The starting design was a 64-residue minibinder against a hemerythrin-like domain-containing protein from Sorangium.

Target: MLDDRNDPLEKLAAAHRSLEENLNDLARAARALGDARGRAAALEGLSGVVAYFERSMSRHQEDEERSLFPRLAVLEAIAPTLERLRQEHKAHQRAINALRAAIERDGGAEAAEVLPQLIDDLRAAYQRHVACEEQEVFPAARRFLQPSAMQGIMHEMETRRGRGGQGNPAKGISGRPHRPGGMRRGP

Starting binder: MKTYEELVKEMDPELVEKAMKEFGLKTEEEARRFLAQIIFIIRMGVAKDFPEAARLLLNFYKNR

Folding the sequences together gives this model.
């Protein structure tokens, strides 16, 4: 009964499905920029979709880089792939920053000229990235990681979201507020 | 704490020789890396001890 609910790879794959939907939304919004009469509304829609990448995808990449990849990094057959995927995460972040900047510059005039190509490139990059994770990394994880390691990954992912385990360890000793410093754990 | 590459370089030669014999590893470099992988995955909590770590690694390499 708990296997599906405690399967971190299924959670990560579900995040990839959400990413794919948001990439489609991004592409549709970019096409709407071509009509000057609807451009302001298209930019507002783009900004909303870009916020998904700035928030939810950042959390997803953190799950992979801090919980999944470290447990696999010693496997020399996939370690170069994991390092490439880490670098791709950085490139994705740079691309998202460029999208945000273009949306906000000069009332969006530059956005209509540059965003369609940036979005096409980003969409293609994400598609290759996800395919690599699901075809190479996740199968290796299923063969190598035992249930206890999978539970550890899941626990860490839940902790980042403010869930899982005992949320209030021994705070009665000092009386000081004790929250993880500087981290937001929301959806 | 030693990095994975430092563990590889500094592996006890006697352990390397034993691992080559025990696990049928063809080179000293292969054995050093195998032993370093064992240490590392125990540290990461992927395996609890040497026998489990060795079994997981051998199974993974065999069934790629």
């Amino acid at each position: 009964m708990l296997d599906d609910r405690n399967d971190p790879l299924e959670k990560l794959a579900a995040a990839h499905r959400s990413l794919e939907e948001n990439l489609n939304d991004l592409a549709r919004a970019a096409r709407a920029l071509g009509d000057a009469r609807g451009r302001a509304a298209a930019l507002e829609g783009l900004s909303g979709v870009v916020a998904y990448f700035e928030r939810s995808m950042s959390r997803h990449q953190e799950d992979e880089e801090r919980s999944l990849f470290p447990r696999l990094a010693v496997l020399e057959a996939i370690a170069p792939t994991l390092e490439r995927l880490r670098q791709e995460h950085k490139a994705h972040q740079r691309a998202i920053n460029a999208l945000r900047a273009a949306i906000e510059r000069d009332g969006g005039a530059e956005a209509a000229e540059v965003l369609p190509q940036l979005i096409d490139d980003l969409r293609a990059a994400y598609q290759r990235h996800v395919a690599c994770e699901e075809q190479e990394v996740f199968p290796a994880a299923r063969r190598f990681l035992q249930p206890s390691a999978m539970q550890g990954i899941m626990h860490e992912m839940e902790t980042r979201r403010g869930r899982g385990g005992q949320g209030n360890p021994a705070k009665g000793i000092s009386g000081r507020p004790h929250r993880p410093g500087g981290m937001r754990r929301g959806p | 704490m030693k990095t994975y590459e430092e563990l590889v370089k500094e592996m006890d030669p006697e352990l390397v020789e034993k691992a080559m014999k025990e696990f049928g590893l063809k080179t000293e470099e292969e054995a050093r890396r195998f032993l370093a992988q064992i240490i590392f995955i125990i540290r990461m909590g992927v395996a609890k001890d040497f026998p489990e770590a060795a079994r997981l690694l051998l199974n993974f390499y065999k069934n790629r």

The binder sat mainly on its third and fourth helices. Its Q37, F40 and I41 covered the target's V74, while I41, V46, L56, L57 and F60 surrounded the target's F144. Binder Y4 and R33 held target E76 through a hydrogen bond and a salt bridge, respectively.

Nothing was tested at the bench, so every structure and binding effect here is a prediction. Residues numbered 64 or lower below are the binder's, the rest are the target's, and "the template" means the best design at the time.

## Trial 1: I41->Y + F60->Q

I41 touched target V74 and F144, and F60 lay against L75, A140, R143 and F144. Predicted binding deteriorated sharply, and no reliable complex emerged. Crowding at 41 or losing the ring at 60 could each have been responsible.

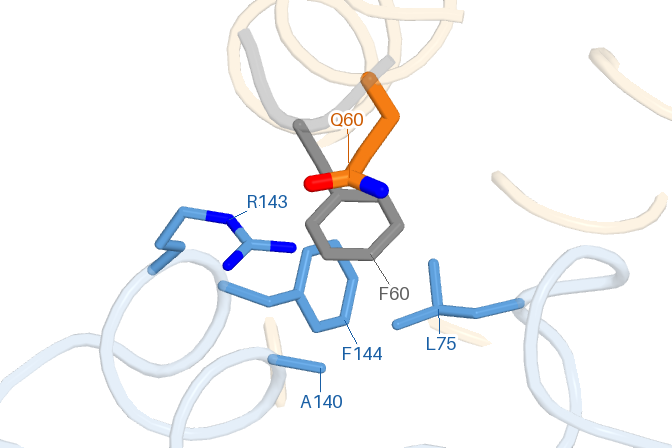
F60->Q overlaid on the template's pose, with the old side chain gray, the new one orange, and target L75, A140, R143 and F144 blue. Each close-up shows one of several predicted models, with close polar atoms joined by dashes; a bond that most other predictions lack is treated as absent in the text.

## Trial 2: Q37->E + V46->H

Q37 rested on target V74, while the loop residue V46 nestled among R71, F144 and L145. The variant was predicted to associate far less readily than the template. Its placement was uncertain, but histidine may have been too large and polar for valine's niche, or glutamate repelled by E76.

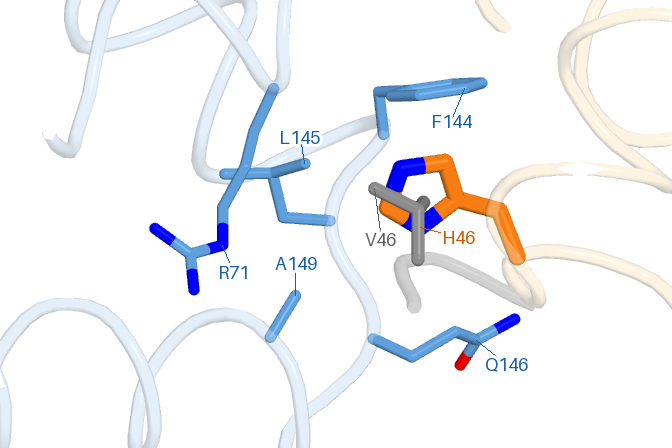
V46->H with target R71, F144 and L145.

## Trial 3: N63->G

N63, at the end of helix 4, only grazed target R143. The modelled complex held about as tightly as before, and the template stayed. G63 made a backbone hydrogen bond to R143, and the asparagine side chain seemed dispensable.

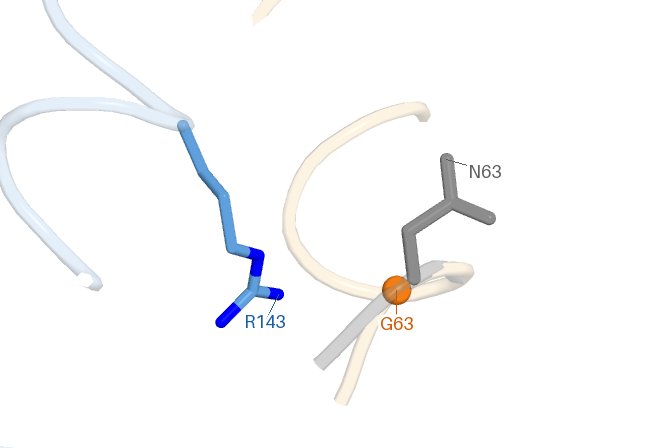
N63->G beside target R143.

## Trial 4: N59->Y

N59, also on helix 4, made only glancing contact with target R143. The edit was a major setback for predicted binding. No dependable pose resulted, and such a slight original contact did not explain the loss.

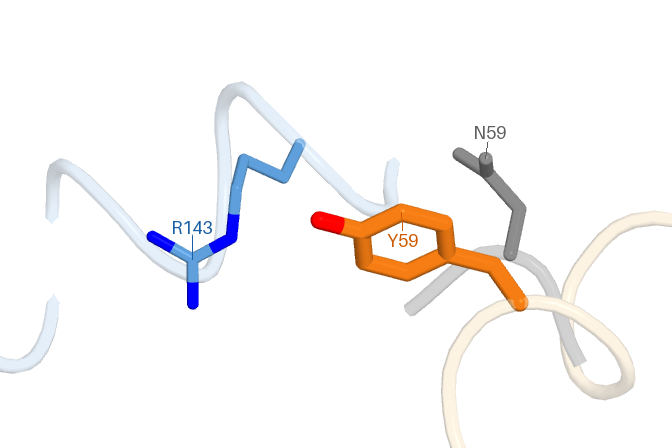
N59->Y overlaid on the template's pose, near target R143.

## Trial 5: E52->R + L56->H

On helix 4, E52 brushed target Q146, and L56 pressed against F144 and Q146. Computed affinity fell steeply, leaving the binding geometry unresolved. Histidine may have covered F144 poorly, although the charge reversal at 52 could also have mattered.

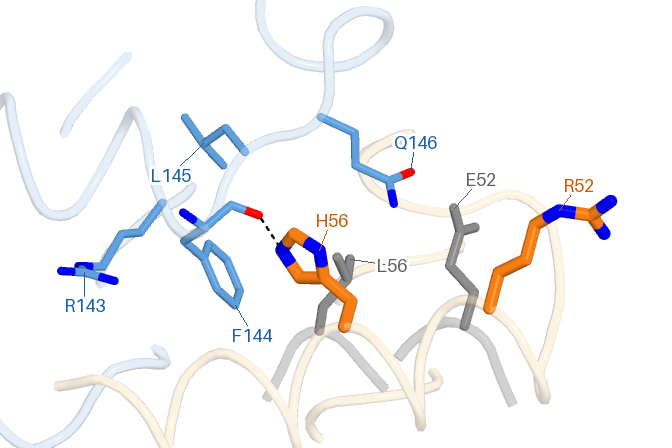
E52->R + L56->H with target R143, F144, L145 and Q146.

## Trial 6: M44->D

M44 on helix 3 leaned on target P70. Swapping in aspartate left a weaker predicted binder, with no trustworthy placement. A short, negatively charged side chain probably could not replace methionine's long reach over the proline ring.

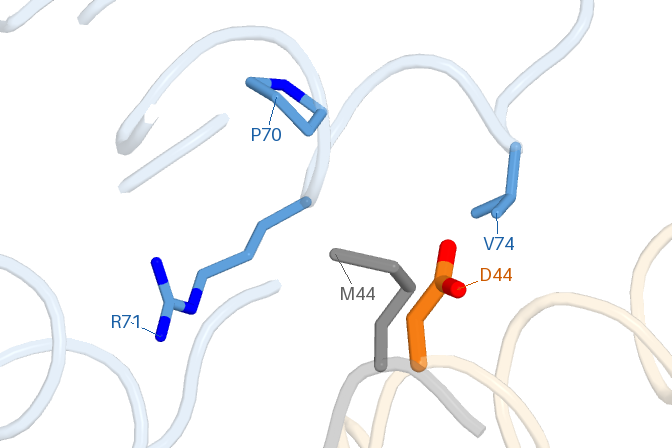
M44->D with target P70, R71 and V74.

## Trial 7: Q37->N + L57->A

Q37 contacted target V74, and L57 on helix 4 contacted F144. Modelled binding deteriorated badly, and the binder found no convincing position. Both edits shortened side chains, so lost packing at either site was plausible.

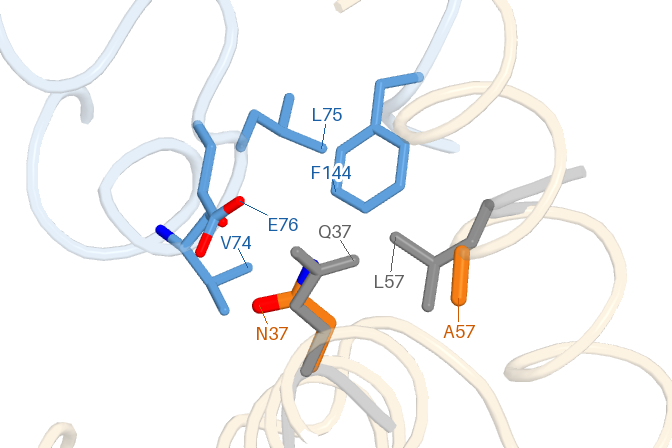
Q37->N + L57->A overlaid on the template's pose, with target V74, L75, E76 and F144.

## Trial 8: Q37->I + V46->E

Q37 lay on target V74, and V46 met R71, F144 and L145. This variant was expected to associate much less readily, and its contacts could not be assigned. Burying a carboxylate beside F144 and L145 may have cost more than R71 could repay, though isoleucine's share was unknown.

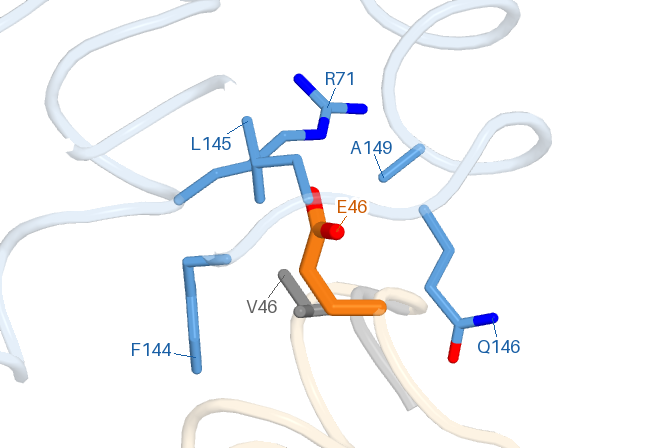
V46->E overlaid on the template's pose, with target R71, F144, L145 and Q146.

## Trial 9: I41->T

I41 on helix 3 bridged target V74 and F144. The predicted complex was tighter, and this variant became the template. T41 kept the F144 contact, while both it and binder Y4 stopped packing against V74. Threonine retains isoleucine's branching with less bulk, which perhaps eased a tight fit, but the contacts alone did not explain the gain.

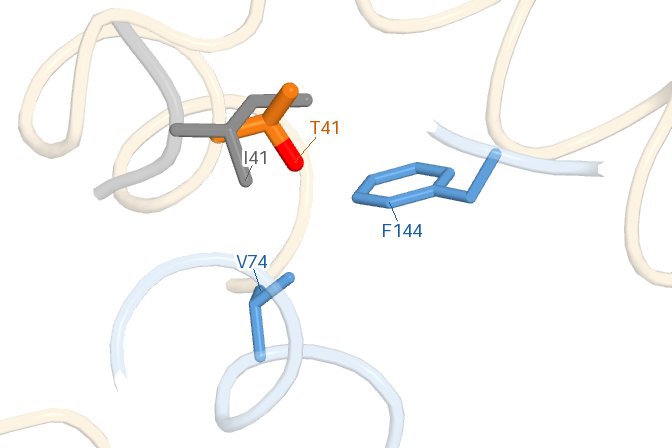
I41->T with target V74 and F144.

## Trial 10: V46->E + L56->Q

V46 and L56 both flanked target F144, with V46 also reaching R71 and L145, and L56 reaching Q146. The pair was a severe setback for computed binding and gave no credible pose. Both edits put polar groups against a hydrophobic patch, the likely problem.

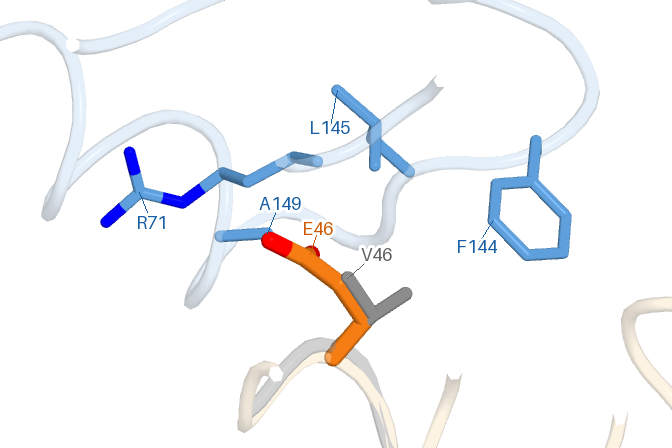
V46->E overlaid on the template's pose, with target R71, F144, L145 and A149.

## Trial 11: T41->H + N59->Y

T41 sat against target F144, and N59 skimmed R143. Predicted affinity was greatly lowered, with no clear docking arrangement. N59->Y had been damaging alone in trial 4, so this said little about histidine at 41.

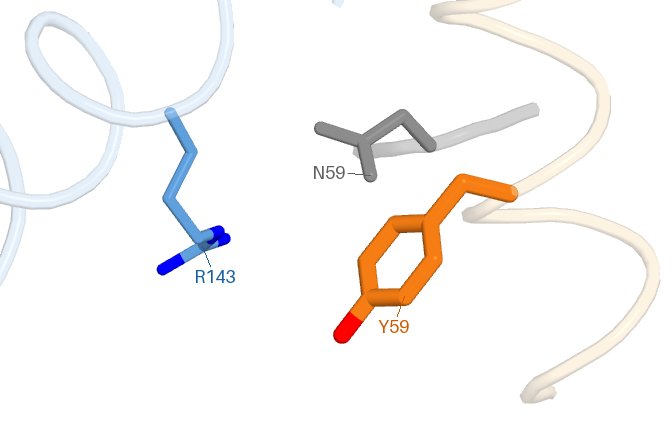
N59->Y overlaid on the template's pose, beside target R143.

## Trial 12: M44->R + N63->G

M44 touched target P70, while N63 scarcely reached R143. Swapping in both gave a stronger predicted binder, which became the template.

R44 hydrogen-bonded to the P70 backbone and lay across P70 and V74, whereas G63 remained marginal. Binder Q37 shifted from V74 to E76, bonding to its backbone, and F60 gained I78. Since N63->G had been neutral on the starting design, arginine probably drove the gain, offering methionine's length plus a hydrogen-bonding tip.

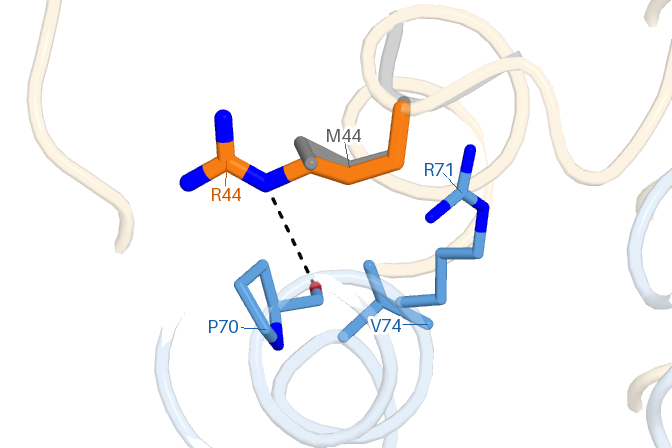
M44->R with target P70, R71 and V74.

## Trial 13: Y4->F + L56->I

Y4 on helix 1 touched and hydrogen-bonded to target E76, and L56 met F144 and Q146. Predicted binding deteriorated greatly.

F4 still touched E76 but lacked the bonding hydroxyl, while I56 kept leucine's partners. Q37 lost its E76 backbone bond and regained V74, R44 traded V74 for R71, and F60 lost I78. The weakened network around E76 was one possible cause, and isoleucine's different shape within a helix another.

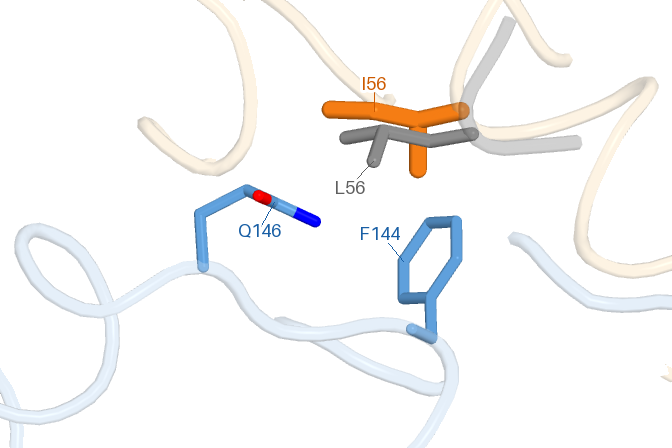
L56->I with target F144 and Q146.

## Trial 14: Q37->E + F60->Y

Q37 bonded to the backbone of target E76, and F60 was enclosed by L75, I78, A140, R143 and F144. The variant was modelled as associating far less readily, without a reliable pose. Glutamate cannot donate a hydrogen bond as glutamine can, and tyrosine adds a hydroxyl to a largely nonpolar site, so either might have hurt.

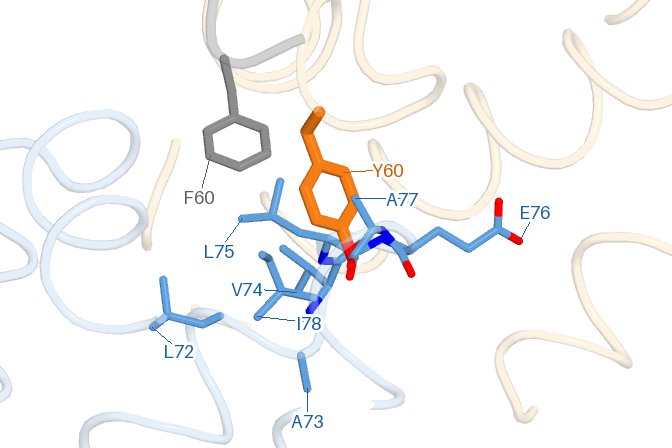
F60->Y overlaid on the template's pose, with target residues L72 through I78.

## Trial 15: F40->S + G63->W

F40 on helix 3 covered target V74, and G63 hardly met R143. The computed complex was tighter than the template's, and both edits were carried forward.

S40 still touched V74, while W63 spread over P139, A140 and R143. Binder N59 gained backbone and side-chain hydrogen bonds to R143, as F60 lost its backbone bond there. Tryptophan's broad new contact was an appealing explanation, but its effect was not separated from serine's.

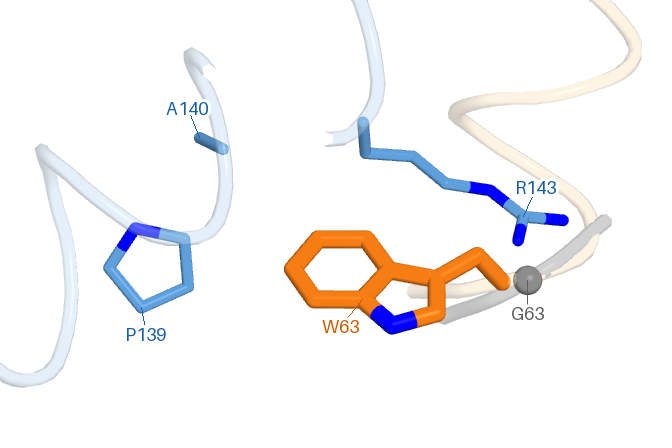
G63->W with target P139, A140 and R143.

## Trial 16: T41->E + N59->R

T41 now only brushed target V74 and F144, and N59 hydrogen-bonded to R143. The edits were a large setback for predicted binding, and no firm placement was found. Glutamate may have buried a charge between hydrophobic residues, or arginine may have replaced the R143 bonds with repulsion.

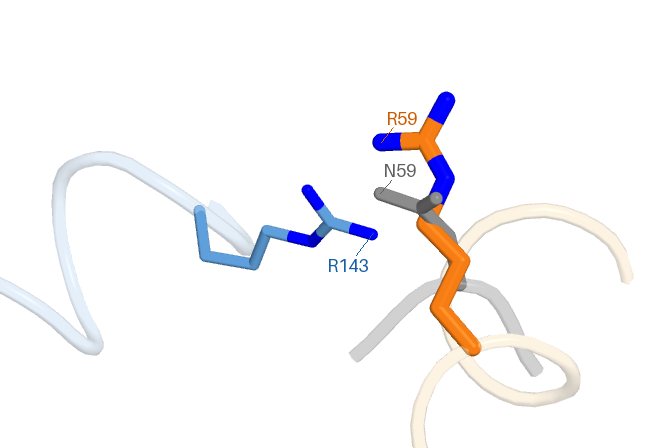
N59->R overlaid on the template's pose, beside target R143.

## The best design and its lessons

The trial 15 design, carrying F40->S + I41->T + M44->R + N63->W relative to the start, was best overall. It had a confidently modelled interface and was predicted to bind far better than the starting binder.

Final binder: MKTYEELVKEMDPELVEKAMKEFGLKTEEEARRFLAQIISTIRRGVAKDFPEAARLLLNFYKWR

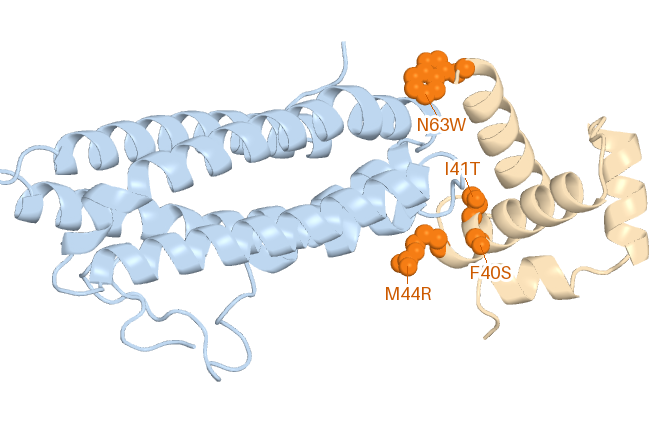
The final complex, with the target pale blue, the binder pale orange, and side chains that differ from the start as orange spheres.

The predictions favored a hydrophobic collar around target F144, built from binder V46, L56, L57 and F60, with a compact threonine beside it at 41. Every variant that altered the collar fared much worse, although each carried two edits, so the evidence was stronger for the group than for any one member.

Around that core, they favored hydrogen-bond donors. Binder Y4, R33 and Q37 held target E76, Y61 and R64 bonded to the A77 backbone, and N59 engaged R143. A long arginine at 44 suited P70, R71 and V74, where it finished with packing contacts only. Tryptophan at 63, introduced together with serine at 40, extended the interface to P139.

The clearest things to avoid were tyrosine at 59 and aspartate at 44, each of which lowered predicted binding alone. Paired edits also argued, less directly, against acids at 37, 41 or 46, rings at 41, arginine at 59, and removing the hydroxyl of Y4.